# Substitutions in a minibinder against Si:busm1-57f23.1

The target is Si:busm1-57f23.1 from *Oryzias sinensis*.

Target sequence: TSATSLLTPISVCSFQAEKSYMLGGWFEINPESAEVQDAAQHVVKTINSKAKYKKMFKLLSVSSAKRQITNAINFKVDMVLGRTKCLNSGNHDLNNCTLTKRQLQCNSDVLFNPSDSRHHVQNYKCKKLVTKV

Starting binder: QPFKEIKNLFKAIFTQFYLQAKDLAKKKGFSKRQLREIERAFKRALKELERSPKTEEEMEKFLEKAAEMFEELFKKLQ

Here is the predicted structure of the unmutated complex.
């Protein structure tokens, strides 16, 4: 068999799939999916390690997500983070950190390399979210 | 770094196939063990693609072998 054989049966299988699997395109994906949640958690880890905030933040929600398939899986995520009472100078279990009312709205580009299962946060940008009450 | 562009192309194609196969397997009710087996097969194929083919003949033989693996997988998913 040749490389042509590799493509033929799979083109039929994609008949049921949405065009969201087409290579190179950006398509919306479920923000609650495990792959999006994993990518978002890596963004939070990066923010806590690099952004020099005094308190640790944790993920509250992912508002929207897009995925692009190239030789890696690329994500664009929009998310909301909550500040905790835990100082950003220790190894804390964020599950045990009490939330405060301060929130950030962040967006980030994340690359996931499926061959080694590693995430690389390419960039992030955050702004304070005005408290809604 | 021979065949870098071709390897990148097929890495993208295999990733596309894997994501479609995984989503179909979930819809068909495959167990977590079965999903792990699909993931392992995909990762083996990617590692072999990145590491191995040094000649056009080796690349063709690898692609034939990968095609057989994906054909078998998609047969289970119909």
């Amino acid at each position: 068999t040749s490389a042509t054989s590799l493509l033929t049966p799979i083109s039929v299988c994609s008949f049921q799939a949405e065009k969201s699997y087409m290579l190179g395109g950006w398509f919306e994906i479920n923000p609650e999916s495990a792959e999006v949640q994993d990518a978002a958690q890596h963004v939070v880890k990066t923010i806590n390690s690099k952004a020099k905030y005094k308190k640790m933040f944790k993920l509250l929600s992912v508002s929207s997500a897009k995925r692009q398939i190239t030789n890696a899986i690329n994500f664009k995520v929009d998310m909301v983070l909550g500040r905790t009472k835990c100082l950003n100078s220790g190894n804390h279990d964020l599950n045990n950190c009490t939330l405060t009312k301060r929130q950030l709205q962040c967006n980030s580009d994340v690359l996931f390399n499926p061959s080694d299962s590693r995430h690389h946060v390419q960039n992030y940008k955050c702004k304070k979210l005005v408290t809604k009450v | 770094q021979p065949f870098k562009e071709i390897k990148n192309l097929f890495k993208a194609i295999f990733t596309q196939f894997y994501l479609q196969a995984k989503d179909l397997a979930k819809k068909k009710g495959f167990s977590k063990r079965q999903l792990r087996e699909i993931e392992r097969a995909f990762k083996r194929a990617l590692k072999e693609l990145e590491r191995s083919p040094k000649t056009e003949e080796e690349m063709e033989k690898f692609l034939e072998k990968a095609a057989e693996m994906f054909e078998e997988l998609f047969k289970k998913l119909q």

All structures and changes in binding described here are computed, not measured.

## Step 1: F17K/F42M

The starting binder serves as the current lead until a variant improves on it. Its F17 rests against target I10, and its F42 against target P114. F17K/F42M is predicted to bind far more weakly, with no reliable docked arrangement. Removing both aromatic rings probably costs hydrophobic packing, though either substitution could be responsible.

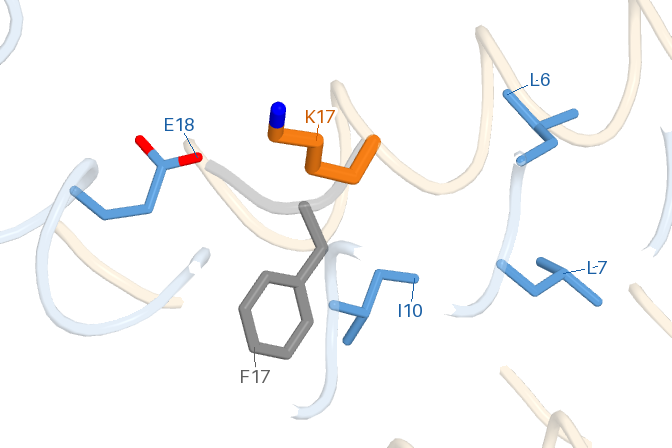
F17K near target L6, L7, I10 and E18, with the old side chain gray, the new one orange and target residues blue. Here and below, any dashes link polar atoms that lie close in one sampled model; only those that persist from model to model count as bonds in the text.

## Step 2: N8D/A67M

Binder N8 hydrogen-bonds to target N71, while binder A67 makes no lasting contact. The pair is predicted to be affinity-neutral and is not kept. D8 preserves the bond, and M67 stays off the target. The binder shifts, trading contacts with target Y21 for contacts between its N-terminus and target L23, G24 and T70.

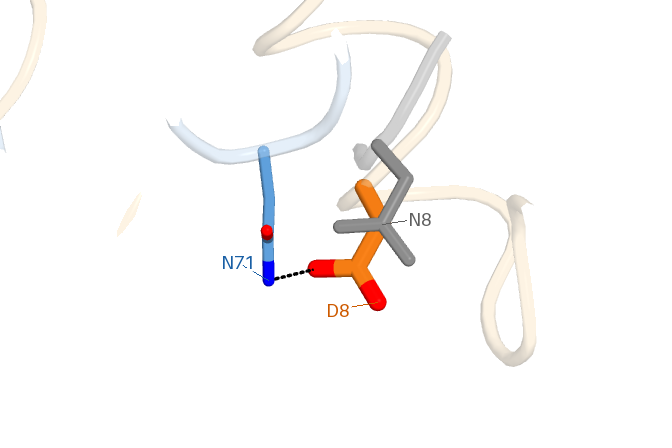
N8D beside target N71, with the old binder overlaid on the new pose.

## Step 3: I13L/A67I

Binder I13 grazes target L23, and A67 has no steady partner. I13L/A67I is expected to weaken the complex greatly, so the lead stands. The model cannot place this variant confidently, a result that the sparse original contacts do not explain.

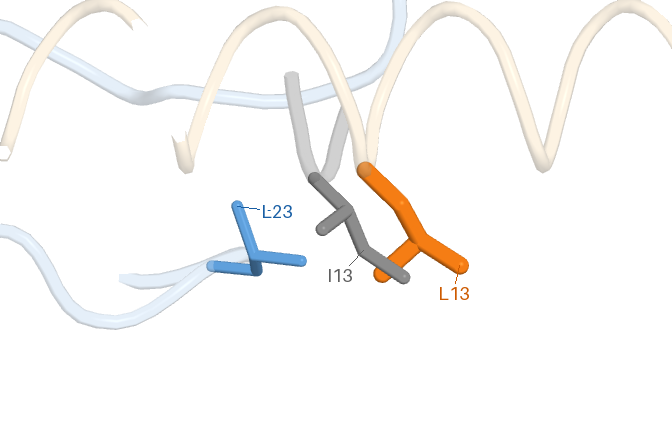
I13L near target L23, with the variant overlaid on the earlier pose.

## Step 4: N8D/F10Y

Binder N8 bonds to target N71, and binder F10 lies against target L6. Predicted binding is weaker than the current lead's. D8 keeps the bond, but Y10 loses hold as the binder shifts away from target Y21. Since N8D was tolerated in step 2, the added hydroxyl is the likelier cause.

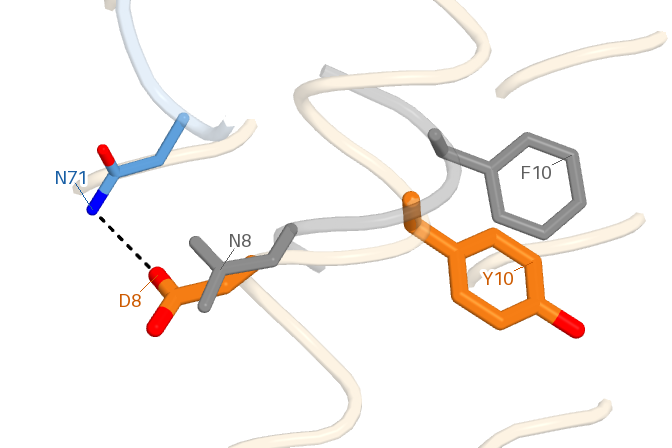
N8D/F10Y with target N71, the old binder overlaid on the new pose.

## Step 5: L24A/E50D/A66P

Of these binder residues, only E50 engages the target, hydrogen-bonding to S115. The combination is predicted to reduce affinity sharply, and it yields no dependable pose. Proline may disrupt the binder's third helix, although the shortened side chains at 24 and 50 could also contribute.

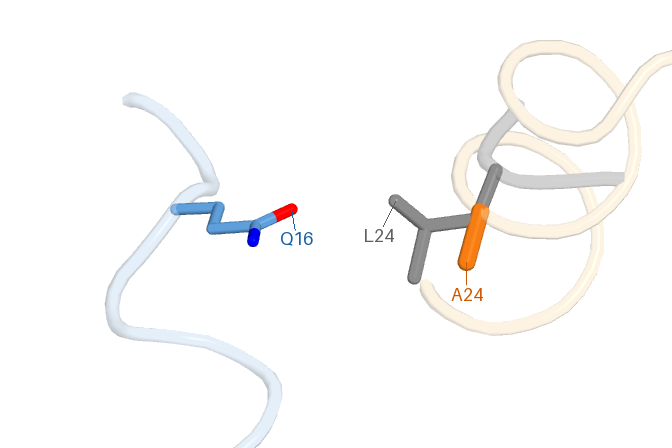
L24A near target Q16, with the variant overlaid on the earlier pose.

## Step 6: N8D/T15I/Q20D

Binder N8 bonds to target N71, T15 touches target I69 and I73, and Q20 touches target A17 and Y21. These substitutions are expected to strengthen the complex greatly, and the variant becomes the current lead.

D8 retains its bond. I15 keeps the old contacts and adds target N71, A72 and P114, while D20 forms a salt bridge with target K19. The binder again leaves target Y21, and its F3 settles on target L23 and T70. Fuller nonpolar packing and charge pairing plausibly explain the gain, but their shares cannot be separated.

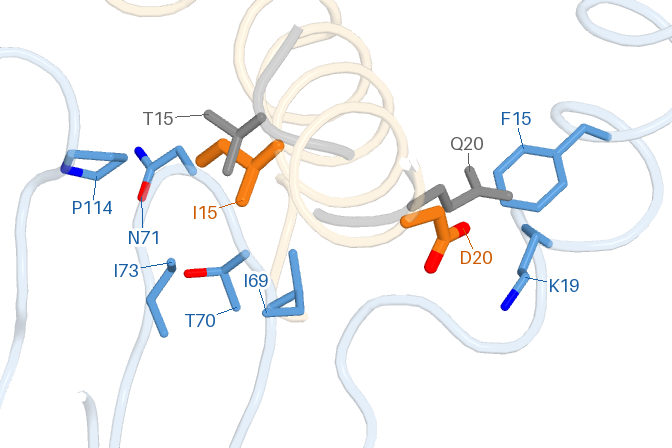
T15I/Q20D among target F15, K19, I69, N71, I73 and P114.

## Step 7: K43R/K47I/A67I

Binder K43 hydrogen-bonds to target S117, K47 touches target S115, and A67 now meets target V12. The variant is predicted to bind about as well as the current lead, which stays. R43 keeps the bond, R43 and I47 both touch S115, and I67 loses V12. This serine-rich patch appears to accept varied side chains.

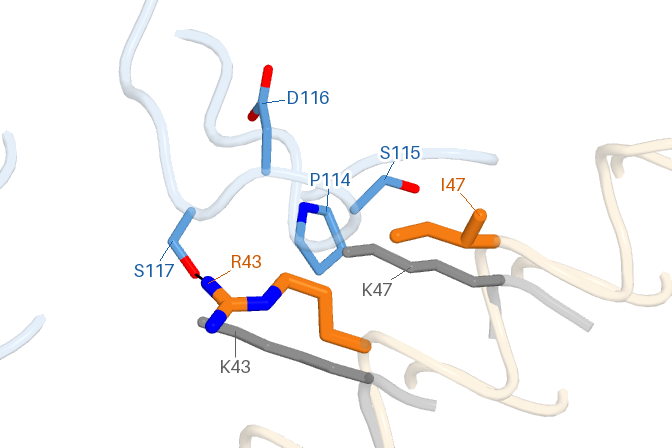
K43R/K47I beside target P114, S115, D116 and S117.

## Step 8: K11E/K28R

Binder K11 packs against target N71 and bonds to its backbone, while K28 only brushes target A3. The pair is predicted to enhance affinity and is carried forward. E11 retains the packing without the bond, and R28 has no steady contact. Binder K43 gains contact with target S115, while D8 packs less against N71. These changes offer no clear explanation.

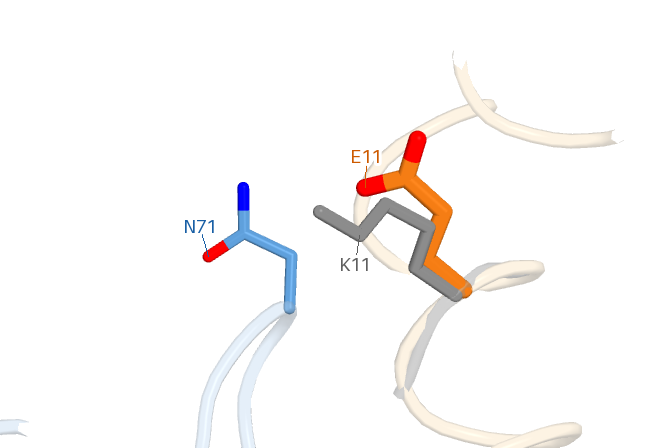
K11E beside target N71.

## Step 9: L19V/E64M

Binder L19 packs against target I69 and I73, and E64 skims the target's N-terminus. L19V/E64M is expected to weaken the complex and is dropped. M64 reaches target P9, but V19 hardly meets the isoleucines. Valine is probably too short for this hydrophobic patch.

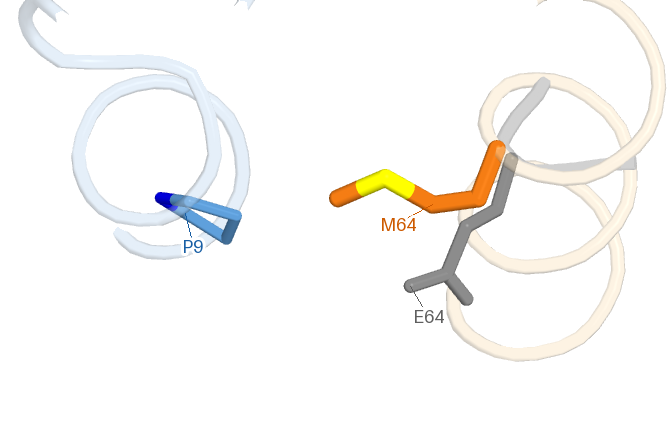
E64M near target P9, with the old binder overlaid on the new pose.

## Step 10: E11D/L24N

Binder E11 lies against target N71, and L24 has no lasting contact. The variant is predicted to bind more weakly than the current lead. D11 still touches N71 and N24 remains unengaged, so contacts do not explain the loss. Both new residues favor helices less than those they replace, which may matter.

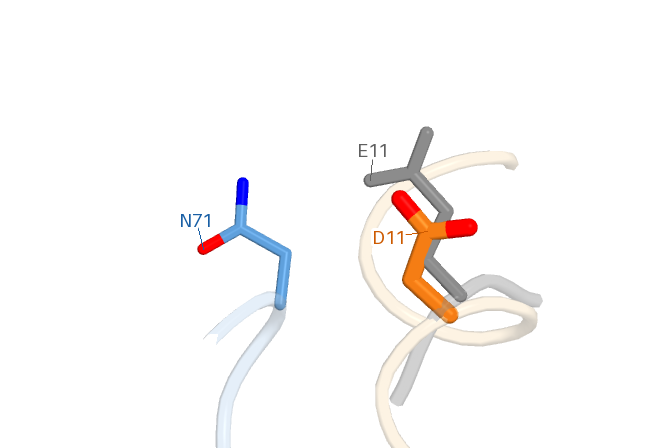
E11D beside target N71.

## Step 11: I13L/L24K/K43R

Binder I13 touches target L23, L24 is unengaged, and K43 contacts target S115 and S117. The modelled effect is a reduction in affinity, so the lead stands. Yet L13 adds target Q16 and S20, and R43 adds target P114 and D116: more contacts need not mean a better fit. K43R was tolerated in step 7, which casts suspicion on I13L or L24K.

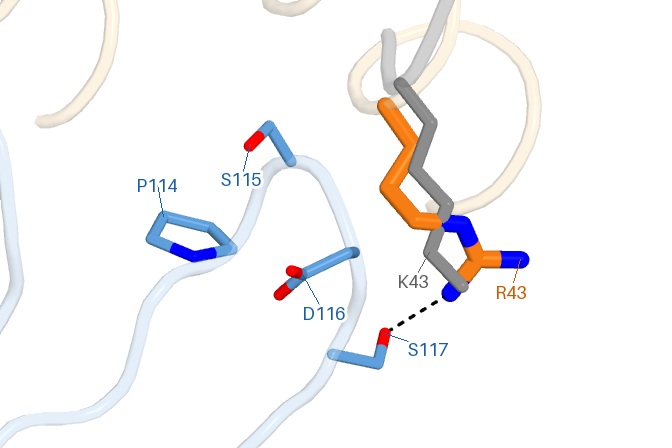
K43R beside target P114, S115, D116 and S117.

## Step 12: F3L/F10S

Binder F3 covers target L23, G24 and T70, while F10 now lacks a steady partner. F3L/F10S is expected to weaken the complex severely and is discarded. L3 loses G24, S10 makes no contact, and binder P2 and I13 lose contacts too. The rings may support the binder's N-terminal region as well as supplying packing surface.

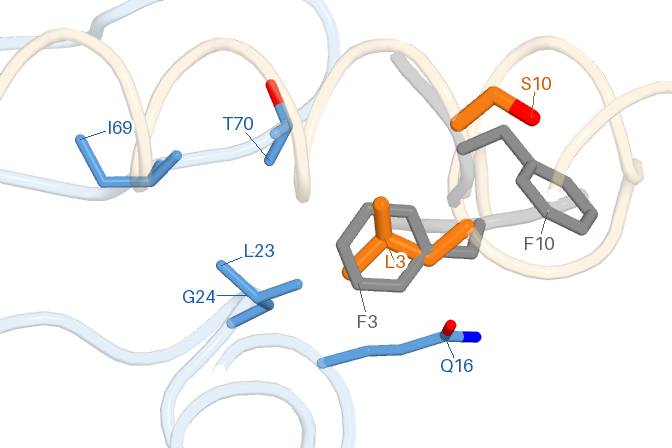
F3L/F10S near target Q16, L23, G24, I69 and T70.

## Step 13: L19Y/K43E/E64Q

Binder L19 meets target I69 and I73, K43 contacts target S115 and S117, and E64 skims the target's N-terminus. Predicted binding is far weaker than the current lead's. Y19 keeps the isoleucines, reaches target R67 and bonds to target E35. E43 retains the S117 bond but loses S115, and Q64 stays peripheral. Tyrosine may crowd its site, or E43 may repel nearby target D116.

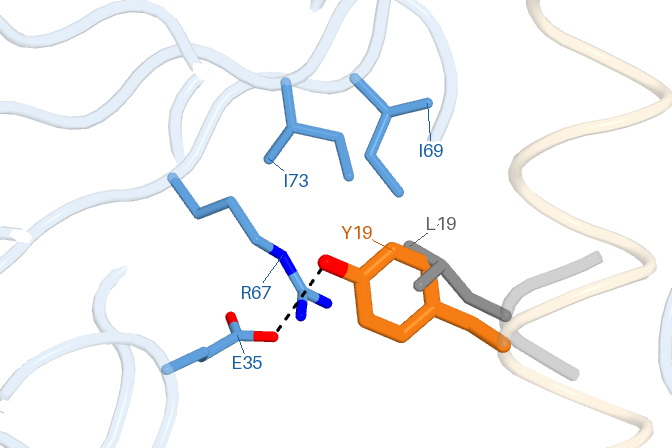
L19Y among target E35, R67, I69 and I73.

## Step 14: P2S/I13M

Binder P2 rests on target G24 and T70, and I13 on target L23. The pair is predicted to reduce affinity and is not kept. M13 adds target Q16, but S2 and neighboring F3 both lose their contacts. Proline's rigidity probably helps hold this loop against the target.

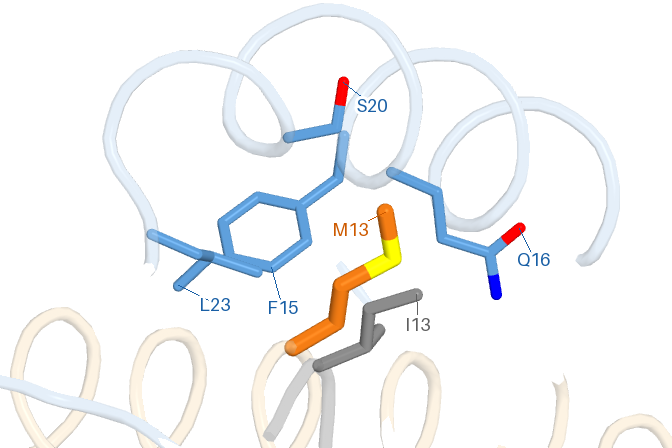
I13M near target F15, Q16, S20 and L23.

## Step 15: A67M/E71R

Binder A67 grazes target V12, and E71 touches target L7. A67M/E71R is expected to strengthen the complex, making this variant the current lead.

M67 packs against target F15. R71 lies along target L7, T8 and P9 and hydrogen-bonds to the backbone of L6 and T8. Arginine can donate bonds to backbone carbonyls, which glutamate ordinarily cannot. Binder F10, D20 and L24 also gain contacts, while I13 leaves target L23. A67M belonged to a neutral pair in step 2, so its value may depend on R71 or on the altered pose.

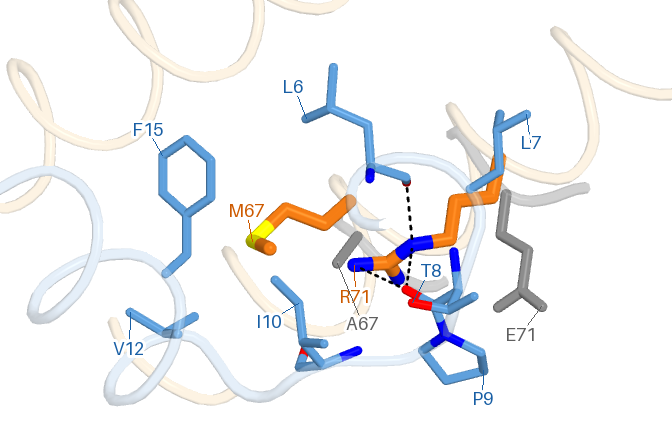
A67M/E71R beside target L6, L7, T8, P9, V12 and F15.

## Step 16: I15F/A21F

Binder I15 nestles among target I69, N71, A72, I73 and P114, while A21 brushes target L6. The variant is predicted to bind far more weakly than the current lead. F21 reaches target L7, but F15 loses I73, and binder K43, K47 and E50 all release target S115. The added bulk probably pries the second helix away.

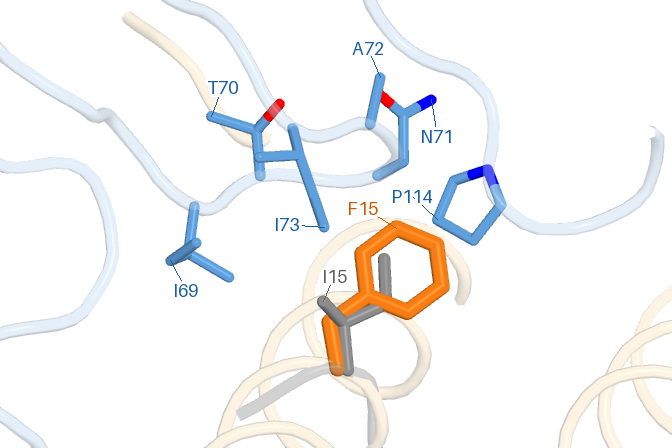
I15F among target I69, T70, N71, A72, I73 and P114.

## Step 17: P2N/E60D/L63N

Binder P2 touches target G24 and T70, E60 grazes target V12 and C13, and L63 packs against V12. The combination is predicted to reduce affinity sharply and is dropped. None of the new residues holds a contact, the binder shifts, and its F3 detaches, as in step 14. Losing both the proline and a hydrophobic contact is a plausible cause.

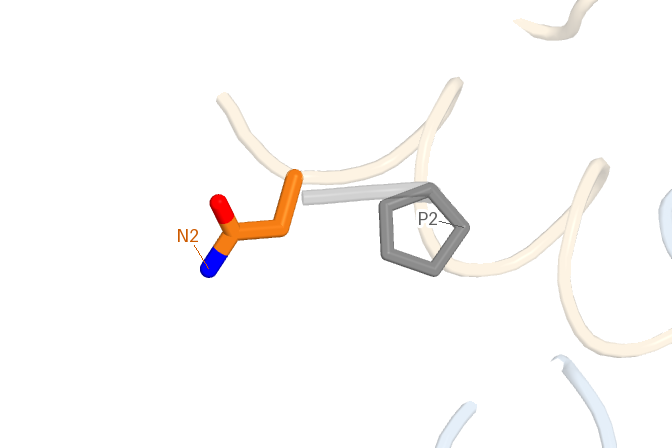
P2N, with the old binder overlaid on the new pose and no target residue close enough to draw.

## The resulting design

The best design comes from step 15 and carries N8D/K11E/T15I/Q20D/K28R/A67M/E71R. It is predicted to bind far more tightly than the starting binder, with a confidently modelled interface.

Final binder: QPFKEIKDLFEAIFIQFYLDAKDLAKKRGFSKRQLREIERAFKRALKELERSPKTEEEMEKFLEKAMEMFRELFKKLQ

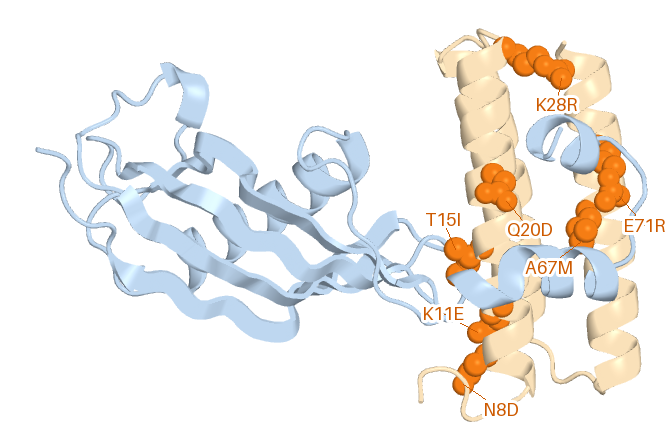
The final complex, with the target pale blue, the binder pale orange and side chains that differ from the start as orange spheres.

## What the target wants from a binder

Because substitutions were made in groups, preferences at single positions are inferences. The predictions favor medium-sized aliphatic side chains against target I69 and I73, supplied by binder I15 and L19. They also favor an acid at binder position 20 to pair with target K19, and binder P2 and F3 over target L23, G24 and T70.

Along the target's N-terminal stretch, the favored binder residues are hydrophobic F10, I13, F17, L24, L63 and M67, with R71 bonding to the backbone. Binder D8 and E11 meet target N71. Binder F42 and L46 cover target P114, while K43 and E50 hydrogen-bond to the neighboring serines.

The predictions discourage aromatic bulk at binder positions 15 and 19, shortening L19, reversing the charge at 43, replacing P2 or the interface phenylalanines, and placing proline within a helix.